# Side-chain changes in a nanobody against a putative quinol monooxygenase

The surface covered by the binder, a nanobody, combined a β-strand and the loop leading into it with neighbouring helices. It belonged to the target, a putative quinol monooxygenase from Pontibacter. All structures and changes in binding were computed, and none was checked by experiment.

Target sequence: MLYIIGIIKIQSEAIETLLALFEPLVSATRLEPGCHRYEVHRTTSDPAVFIMMEEFQSEEDFQAHSQSEHFQKFASSIQPLLAEPLQIYITQQIF

Starting nanobody: EVQLVESGGGVVQPGGSLRLSCVASRILSDGDQMAWYRQTPGNQRDWLATIYPLDNTLYADSVKGRFTVSRDNAKNTVYLQMNSLRPEDTALYYCRDYSNGYWGQGTLVTVSS

The two are predicted to dock like this:
């Protein structure tokens, strides 16, 4: 099981645009057979900061997700809207 | 002090190729995230490519299929292979270390006949 943390820091004027882009991404990703968790969280301290909380069965499943049309379209659409680069961390549970 | 040093820039004809290098002063690992940007005068830095854990890569539409990011952690180096270069690729090219937010000083690429 891969545990993925994604950090999206968006330009303040693009928040509503980002919210609209999340729906097709989340809907399609949750249909991937290797996707066990795919959630979007917004920080309480900064409304322009979003945290992706993801779980994939294997590295191969995450690779398939990263190369999927729905992810690639989302990622390219948000690039001009980002305040900072998209960050992706692969993690393991230690507690 | 963490430093990033880009190199490999130069003058090349349209359709040519260049390989840029970014050497970090710290040890890089498979878990590190590194990116390439470019900047033309009077404009903000444009994101080009990022390499993530497990060598996952993401590219801006403007360079997809022509540029390839890679790394060699044994050399603490990230590369940008640039093929099919166009005059609009002329810019100052930077790498960025996402762990600390640091930028390199940049390497100039000029594409002209």
């Amino acid at each position: 099981m891969l545990y993925i943390i994604g950090i999206i820091k968006i330009q303040s004027e693009a928040i509503e645009t980002l919210l609209a882009l999340f729906e097709p991404l989340v809907s399609a990703t949750r249909l991937e057979p290797g996707c066990h968790r795919y959630e979007v969280h917004r920080t309480t301290s900064d409304p322009a900061v979003f945290i992706m909380m993801e779980e994939f069965q294997s590295e191969e499943d995450f690779q398939a997700h990263s190369q999927s049309e729905h992810f690639q379209k989302f990622a390219s659409s948000i690039q001009p809207l980002l305040a900072e680069p998209l960050q992706i961390y692969i993690t393991q549970q230690i507690f | 002090e963490v430093q990033l040093v880009e190199s490999g820039g130069g003058v090349v004809q349209p359709g040519g190729s260049l390989r840029l290098s970014c050497v970090a002063s710290r040890i890089l690992s498979d878990g590190d995230q590194m990116a390439w940007y470019r900047q033309t005068p009077g404009n903000q830095r444009d994101w080009l490519a990022t390499i993530y854990p497990l060598d996952n890569t993401l590219y801006a539409d403007s360079v997809k299929g022509r540029f390839t990011v890679s790394r060699d952690n044994a050399k603490n180096t990230v590369y940008l292979q640039m093929n099919s270069l166009r005059p609009e690729d002329t810019a100052l090219y930077y790498c960025r270390d996402y762990s600390n937010g640091y930028w390199g000083q940049g390497t100039l690429v000029t594409v002209s006949s």

In the starting model, binder residues Gln33 (CDR1), Tyr52 and Pro53 (CDR2) and Tyr98 (CDR3) lay along the target's loop and strand, from Pro85 to Ile90. The binder's Leu54, Asn56 and Leu58 (CDR2) and Trp47 (framework) reached the helices. Each design was made from, and compared with, the incumbent, the best design up to that point.

## 1. Y98F

Y98F removed the hydroxyl from binder Tyr98, which rested against target Pro85. With this mutation, the binder was predicted to bind less tightly. No reliable pose emerged, and the earlier contacts did not explain why the hydroxyl mattered.

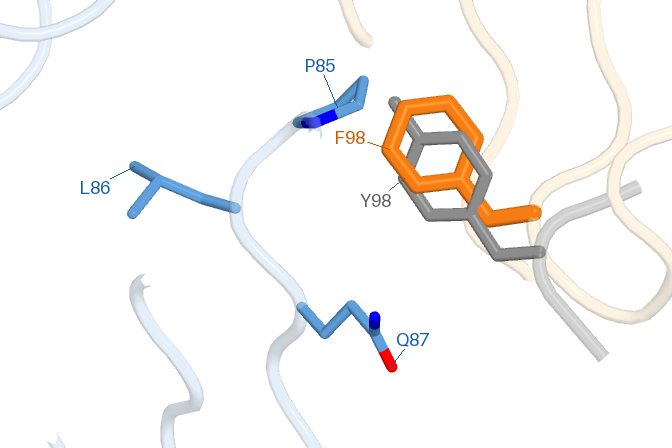
Y98F beside target Pro85, Leu86 and Gln87, with the old side chain in gray, the new one in orange and target residues in blue. These views use one predicted model apiece and draw its polar contacts as dashes; the text counts only contacts that most of the models share.

## 2. L58D

L58D put a carboxylate in place of binder Leu58, which contacted target Ala75. The variant was predicted to be about equivalent to the incumbent and was not adopted. Asp58 only grazed target Gln79, suggesting that leucine's contact had contributed little.

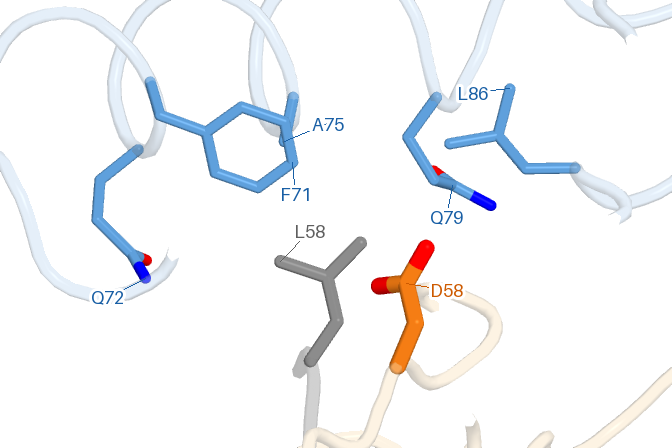
L58D near target Gln72, Ala75 and Gln79.

## 3. L54V

L54V shortened binder Leu54, which lay against target Glu59 and Ile90. The mutation made predicted binding weaker. The variant could not be placed with confidence, but the shorter, β-branched valine may have reached those residues less well.

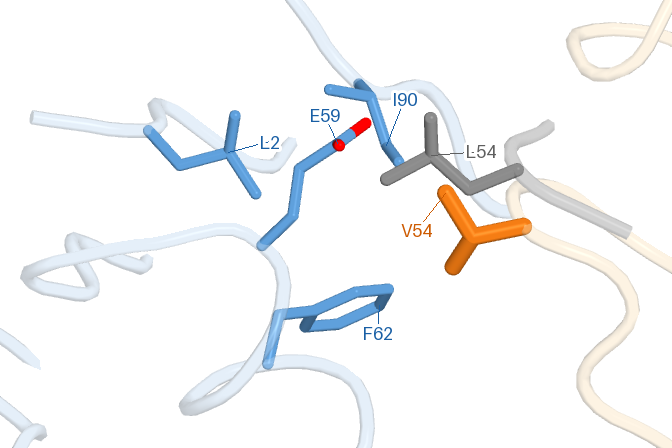
L54V near target Glu59, Phe62 and Ile90.

## 4. Y52D

Y52D replaced binder Tyr52, which hydrogen-bonded to the backbone of target Leu86 and leaned on Ile88. The modelled interaction suffered. Although the new pose was uncertain, aspartate probably lacked both the reach for that bond and a ring to cover the isoleucine.

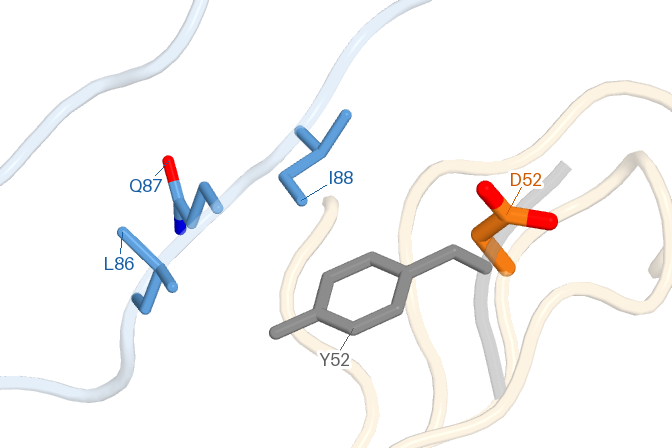
Y52D laid onto the earlier design's pose, with target Leu86, Gln87 and Ile88.

## 5. R96V

R96V removed the charge of binder Arg96, a CDR3 residue that only brushed target Pro85. With this mutation, the binder was predicted to bind about as tightly, and the incumbent stayed. Val96 had no consistent target contact, while binder Leu58 gained one with target Gln72. The arginine therefore seemed dispensable.

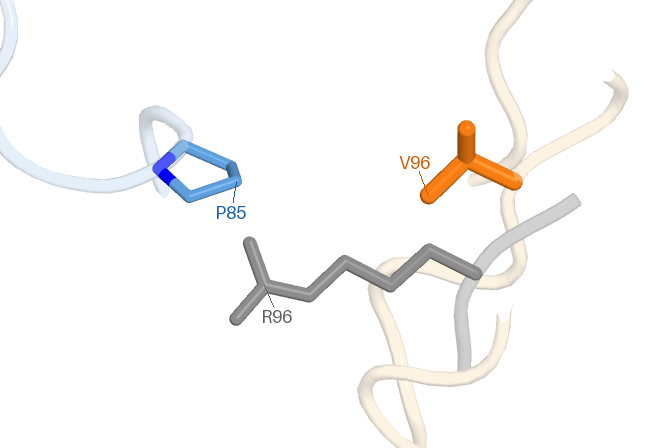
R96V beside target Pro85.

## 6. N56D

N56D turned the amide of binder Asn56, hydrogen-bonded to target Ser66, into a carboxylate. Relative to the incumbent, this gave a poorer predicted binder. No dependable pose was obtained. Since the two side chains are similar in size, the charge or the loss of a hydrogen-bond donor was the likely cause.

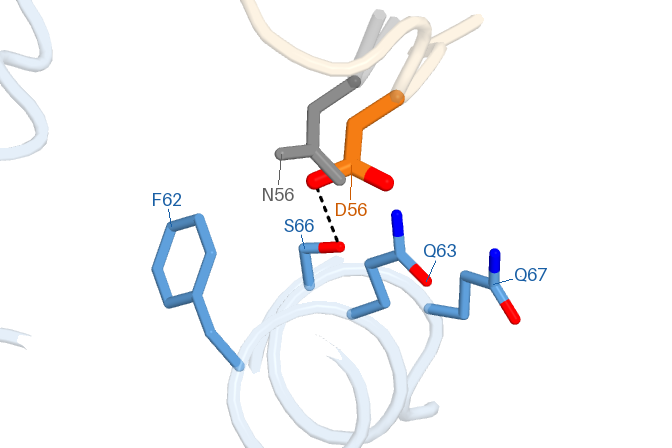
N56D near target Phe62, Gln63 and Ser66.

## 7. L54F

L54F placed an aromatic ring where binder Leu54 met target Glu59 and Ile90. Computed binding became weaker. The new contacts were unresolved, though a rigid ring with no polar group may have been a poor neighbour for the glutamate.

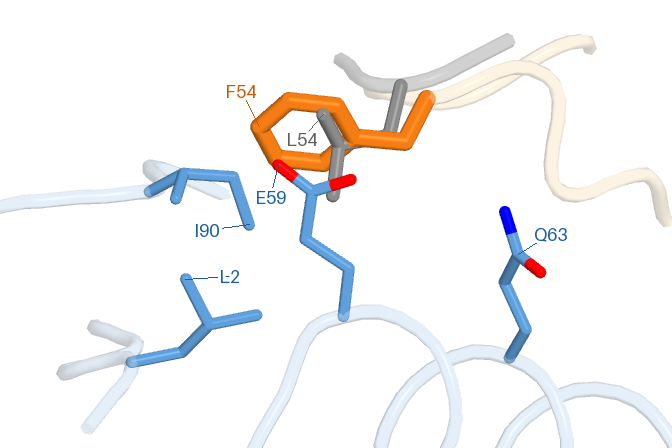
L54F near target Leu2, Glu59, Gln63 and Ile90.

## 8. Q33Y

Q33Y enlarged binder Gln33, which lay against target Gln87 and Ile88 and hydrogen-bonded to the Ile88 backbone. The predicted interaction suffered. No convincing arrangement was found, and tyrosine probably could not reproduce the amide's bond to the strand.

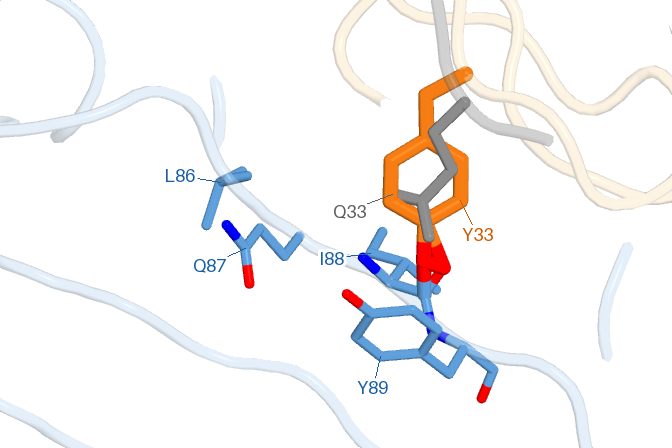
Q33Y beside target Leu86, Gln87, Ile88 and Tyr89.

## 9. Y52K

Y52K substituted lysine for binder Tyr52, the partner of target Ile88 and the Leu86 backbone. With lysine, the binder was expected to bind less tightly. Its placement was uncertain, but a flexible, charged chain was presumably a poor substitute for a flat ring holding a hydroxyl in position.

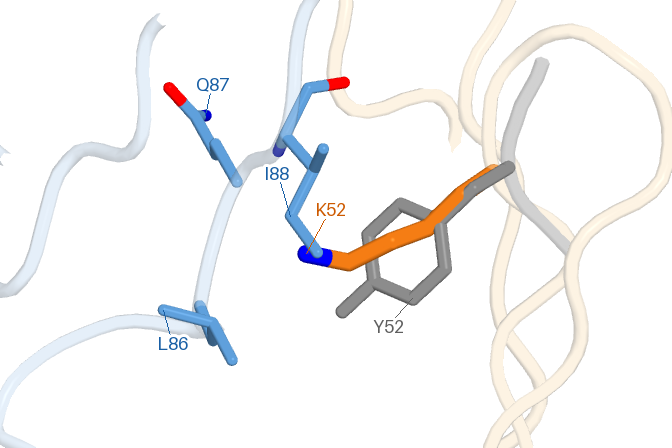
Y52K laid onto the earlier design's pose, with target Leu86, Gln87 and Ile88.

## 10. N56F

N56F exchanged binder Asn56, and its hydrogen bond to target Ser66, for a nonpolar ring. Relative to the incumbent, this made a better predicted binder, and the mutation was carried forward. Phe56 packed against target Ser66, Phe71 and Ile88. Covering hydrophobic surface between helix and strand probably outweighed the lost bond.

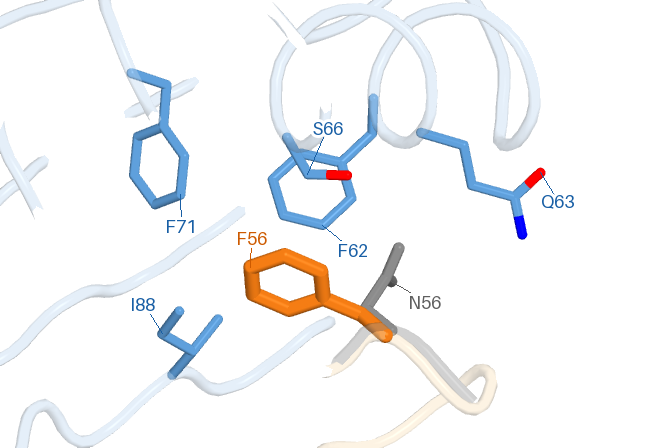
N56F among target Phe62, Ser66, Phe71 and Ile88.

## 11. Q33L

Q33L removed the amide of binder Gln33, which in the N56F incumbent hydrogen-bonded to the backbone of target Leu86. The mutation weakened predicted binding. The pose was unresolved, but the result agreed with Q33Y in suggesting that the target backbone favored an amide partner here.

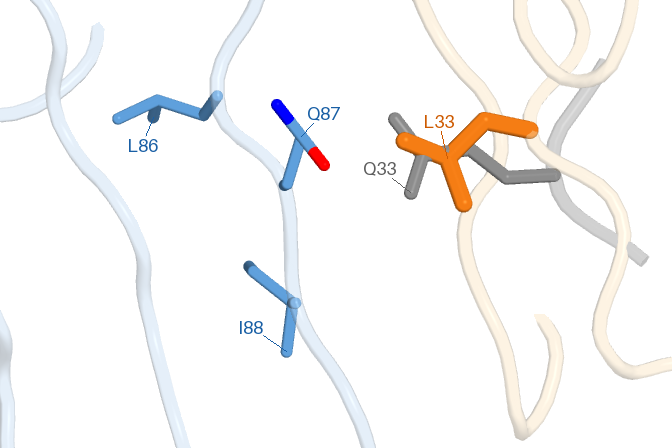
Q33L beside target Leu86, Gln87 and Ile88.

## 12. L54Y

L54Y introduced tyrosine where binder Leu54 contacted target Glu59 and Ile90. The modelled interaction was essentially unaffected, and leucine was retained. Tyr54 lay against target Leu2, Glu59, Phe62, Gln63 and Ile90 and hydrogen-bonded to Glu59, while binder Tyr98 lost its contact with target Pro85. Gain and loss may have cancelled. The hydroxyl might explain why tyrosine was tolerated where phenylalanine was not, although the two were tested on different incumbents.

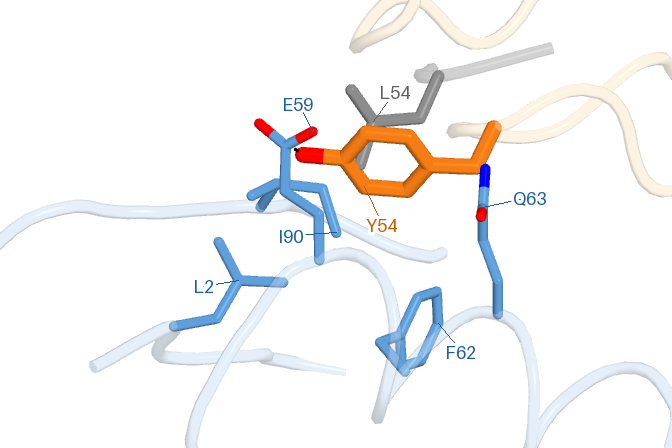
L54Y among target Leu2, Glu59, Phe62, Gln63 and Ile90.

## 13. Y52P

Y52P put proline in place of binder Tyr52, which now rested on target Leu86 and Ile88 and still bonded to the Leu86 backbone. With proline, the binder was predicted to bind far less tightly. No trustworthy pose resulted. Besides removing the ring and hydroxyl, proline restricts the backbone and may have distorted CDR2.

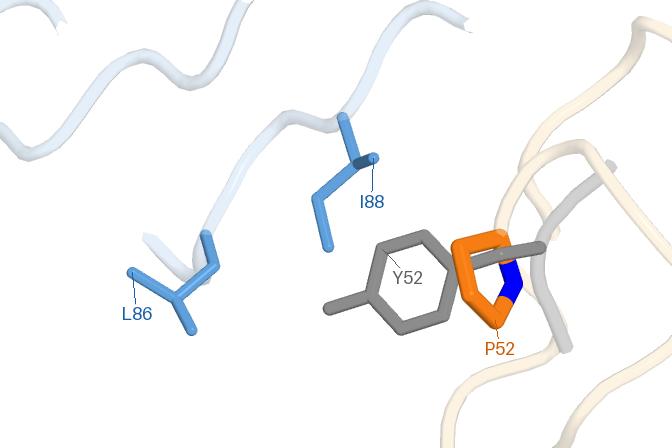
Y52P laid onto the earlier design's pose, with target Leu86 and Ile88.

## 14. L58Y

L58Y placed tyrosine where binder Leu58 touched target Ala75. The variant was computed to be a poorer binder than the incumbent. Its contacts could not be established, leaving the loss unexplained. Polarity alone seemed an unlikely cause, since aspartate had been tolerated.

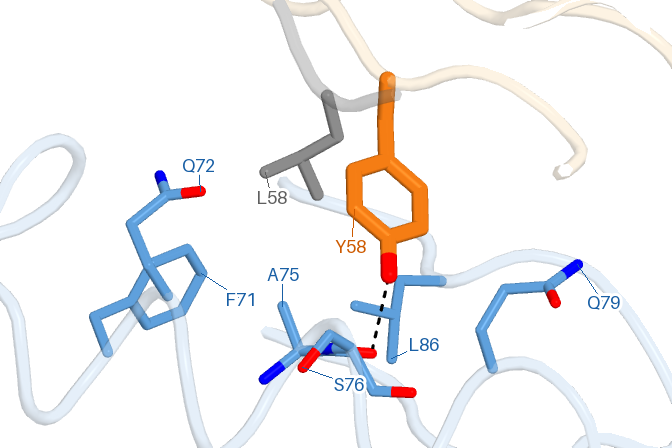
L58Y near target Gln72, Ala75, Ser76 and Gln79.

## 15. G31Y

G31Y added a side chain at binder Gly31, a CDR1 residue with no persistent target contact. The mutation made predicted binding stronger and joined N56F in the incumbent. Tyr31 hydrogen-bonded to target Glu59 and packed against Glu59 and Ile90. It probably suited this mixed patch by offering a hydroxyl to the carboxylate and a ring to the nonpolar surface, with no side-chain contact to give up at that position.

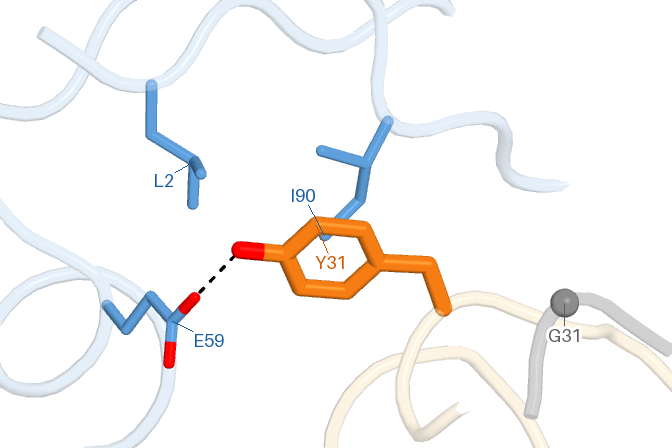
G31Y near target Leu2, Glu59 and Ile90.

## 16. L58W

L58W replaced binder Leu58, still against target Ala75, with tryptophan. The predicted interaction benefited, and the mutation was kept. Trp58 lay along target Gln72, Ala75 and Ser76, suggesting that the broad indole covered the helix more fully. Given the tyrosine result on the previous incumbent, the gain probably depended on tryptophan's particular shape more than on aromatic character.

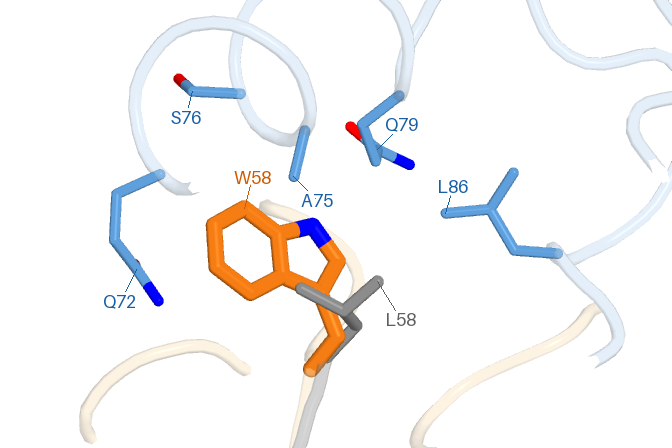
L58W near target Gln72, Ala75, Ser76 and Gln79.

## The best design and the target's preferences

The best design combined G31Y, N56F and L58W. Its predicted binding was far better than that of the starting nanobody, and its interface was modelled with moderate confidence.

Final sequence: EVQLVESGGGVVQPGGSLRLSCVASRILSDYDQMAWYRQTPGNQRDWLATIYPLDFTWYADSVKGRFTVSRDNAKNTVYLQMNSLRPEDTALYYCRDYSNGYWGQGTLVTVSS

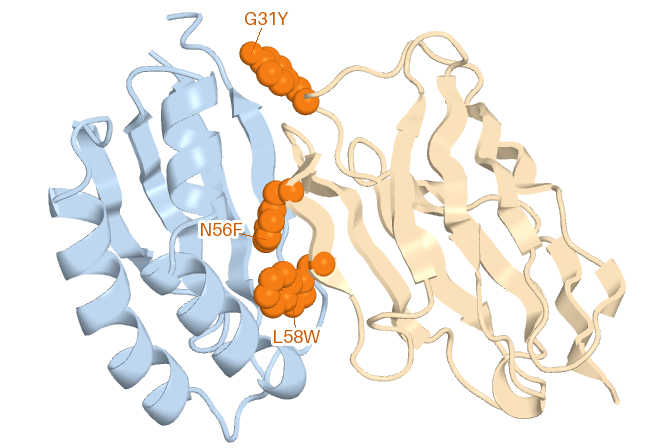
The final complex, with the target in pale blue, the binder in pale orange and the side chains introduced by G31Y, N56F and L58W as orange spheres.

The predictions favored a binder anchored by hydrogen bonds to the target backbone at Leu86 and Ile88. These came from an amide at binder position 33 and a tyrosine at 52, and every replacement tried at either position lowered predicted binding. Tyrosine was also preferred to phenylalanine at 98. At 54, leucine sufficed, finally contacting target Glu59, Phe62 and Gln63, and tyrosine's wider contacts brought no net gain. Binder Trp47 and Pro53 supplied further packing but were never varied.

Around that anchor, the predictions favored rings matched to the local surface: tyrosine at binder position 31 for target Glu59 and Ile90, phenylalanine at 56 for target Ser66 and Phe71, and tryptophan at 58 for the helix around target Ala75. In the binder, they argued against aspartate, lysine and especially proline at 52, leucine or tyrosine at 33, valine or phenylalanine at 54, aspartate at 56 and tyrosine at 58.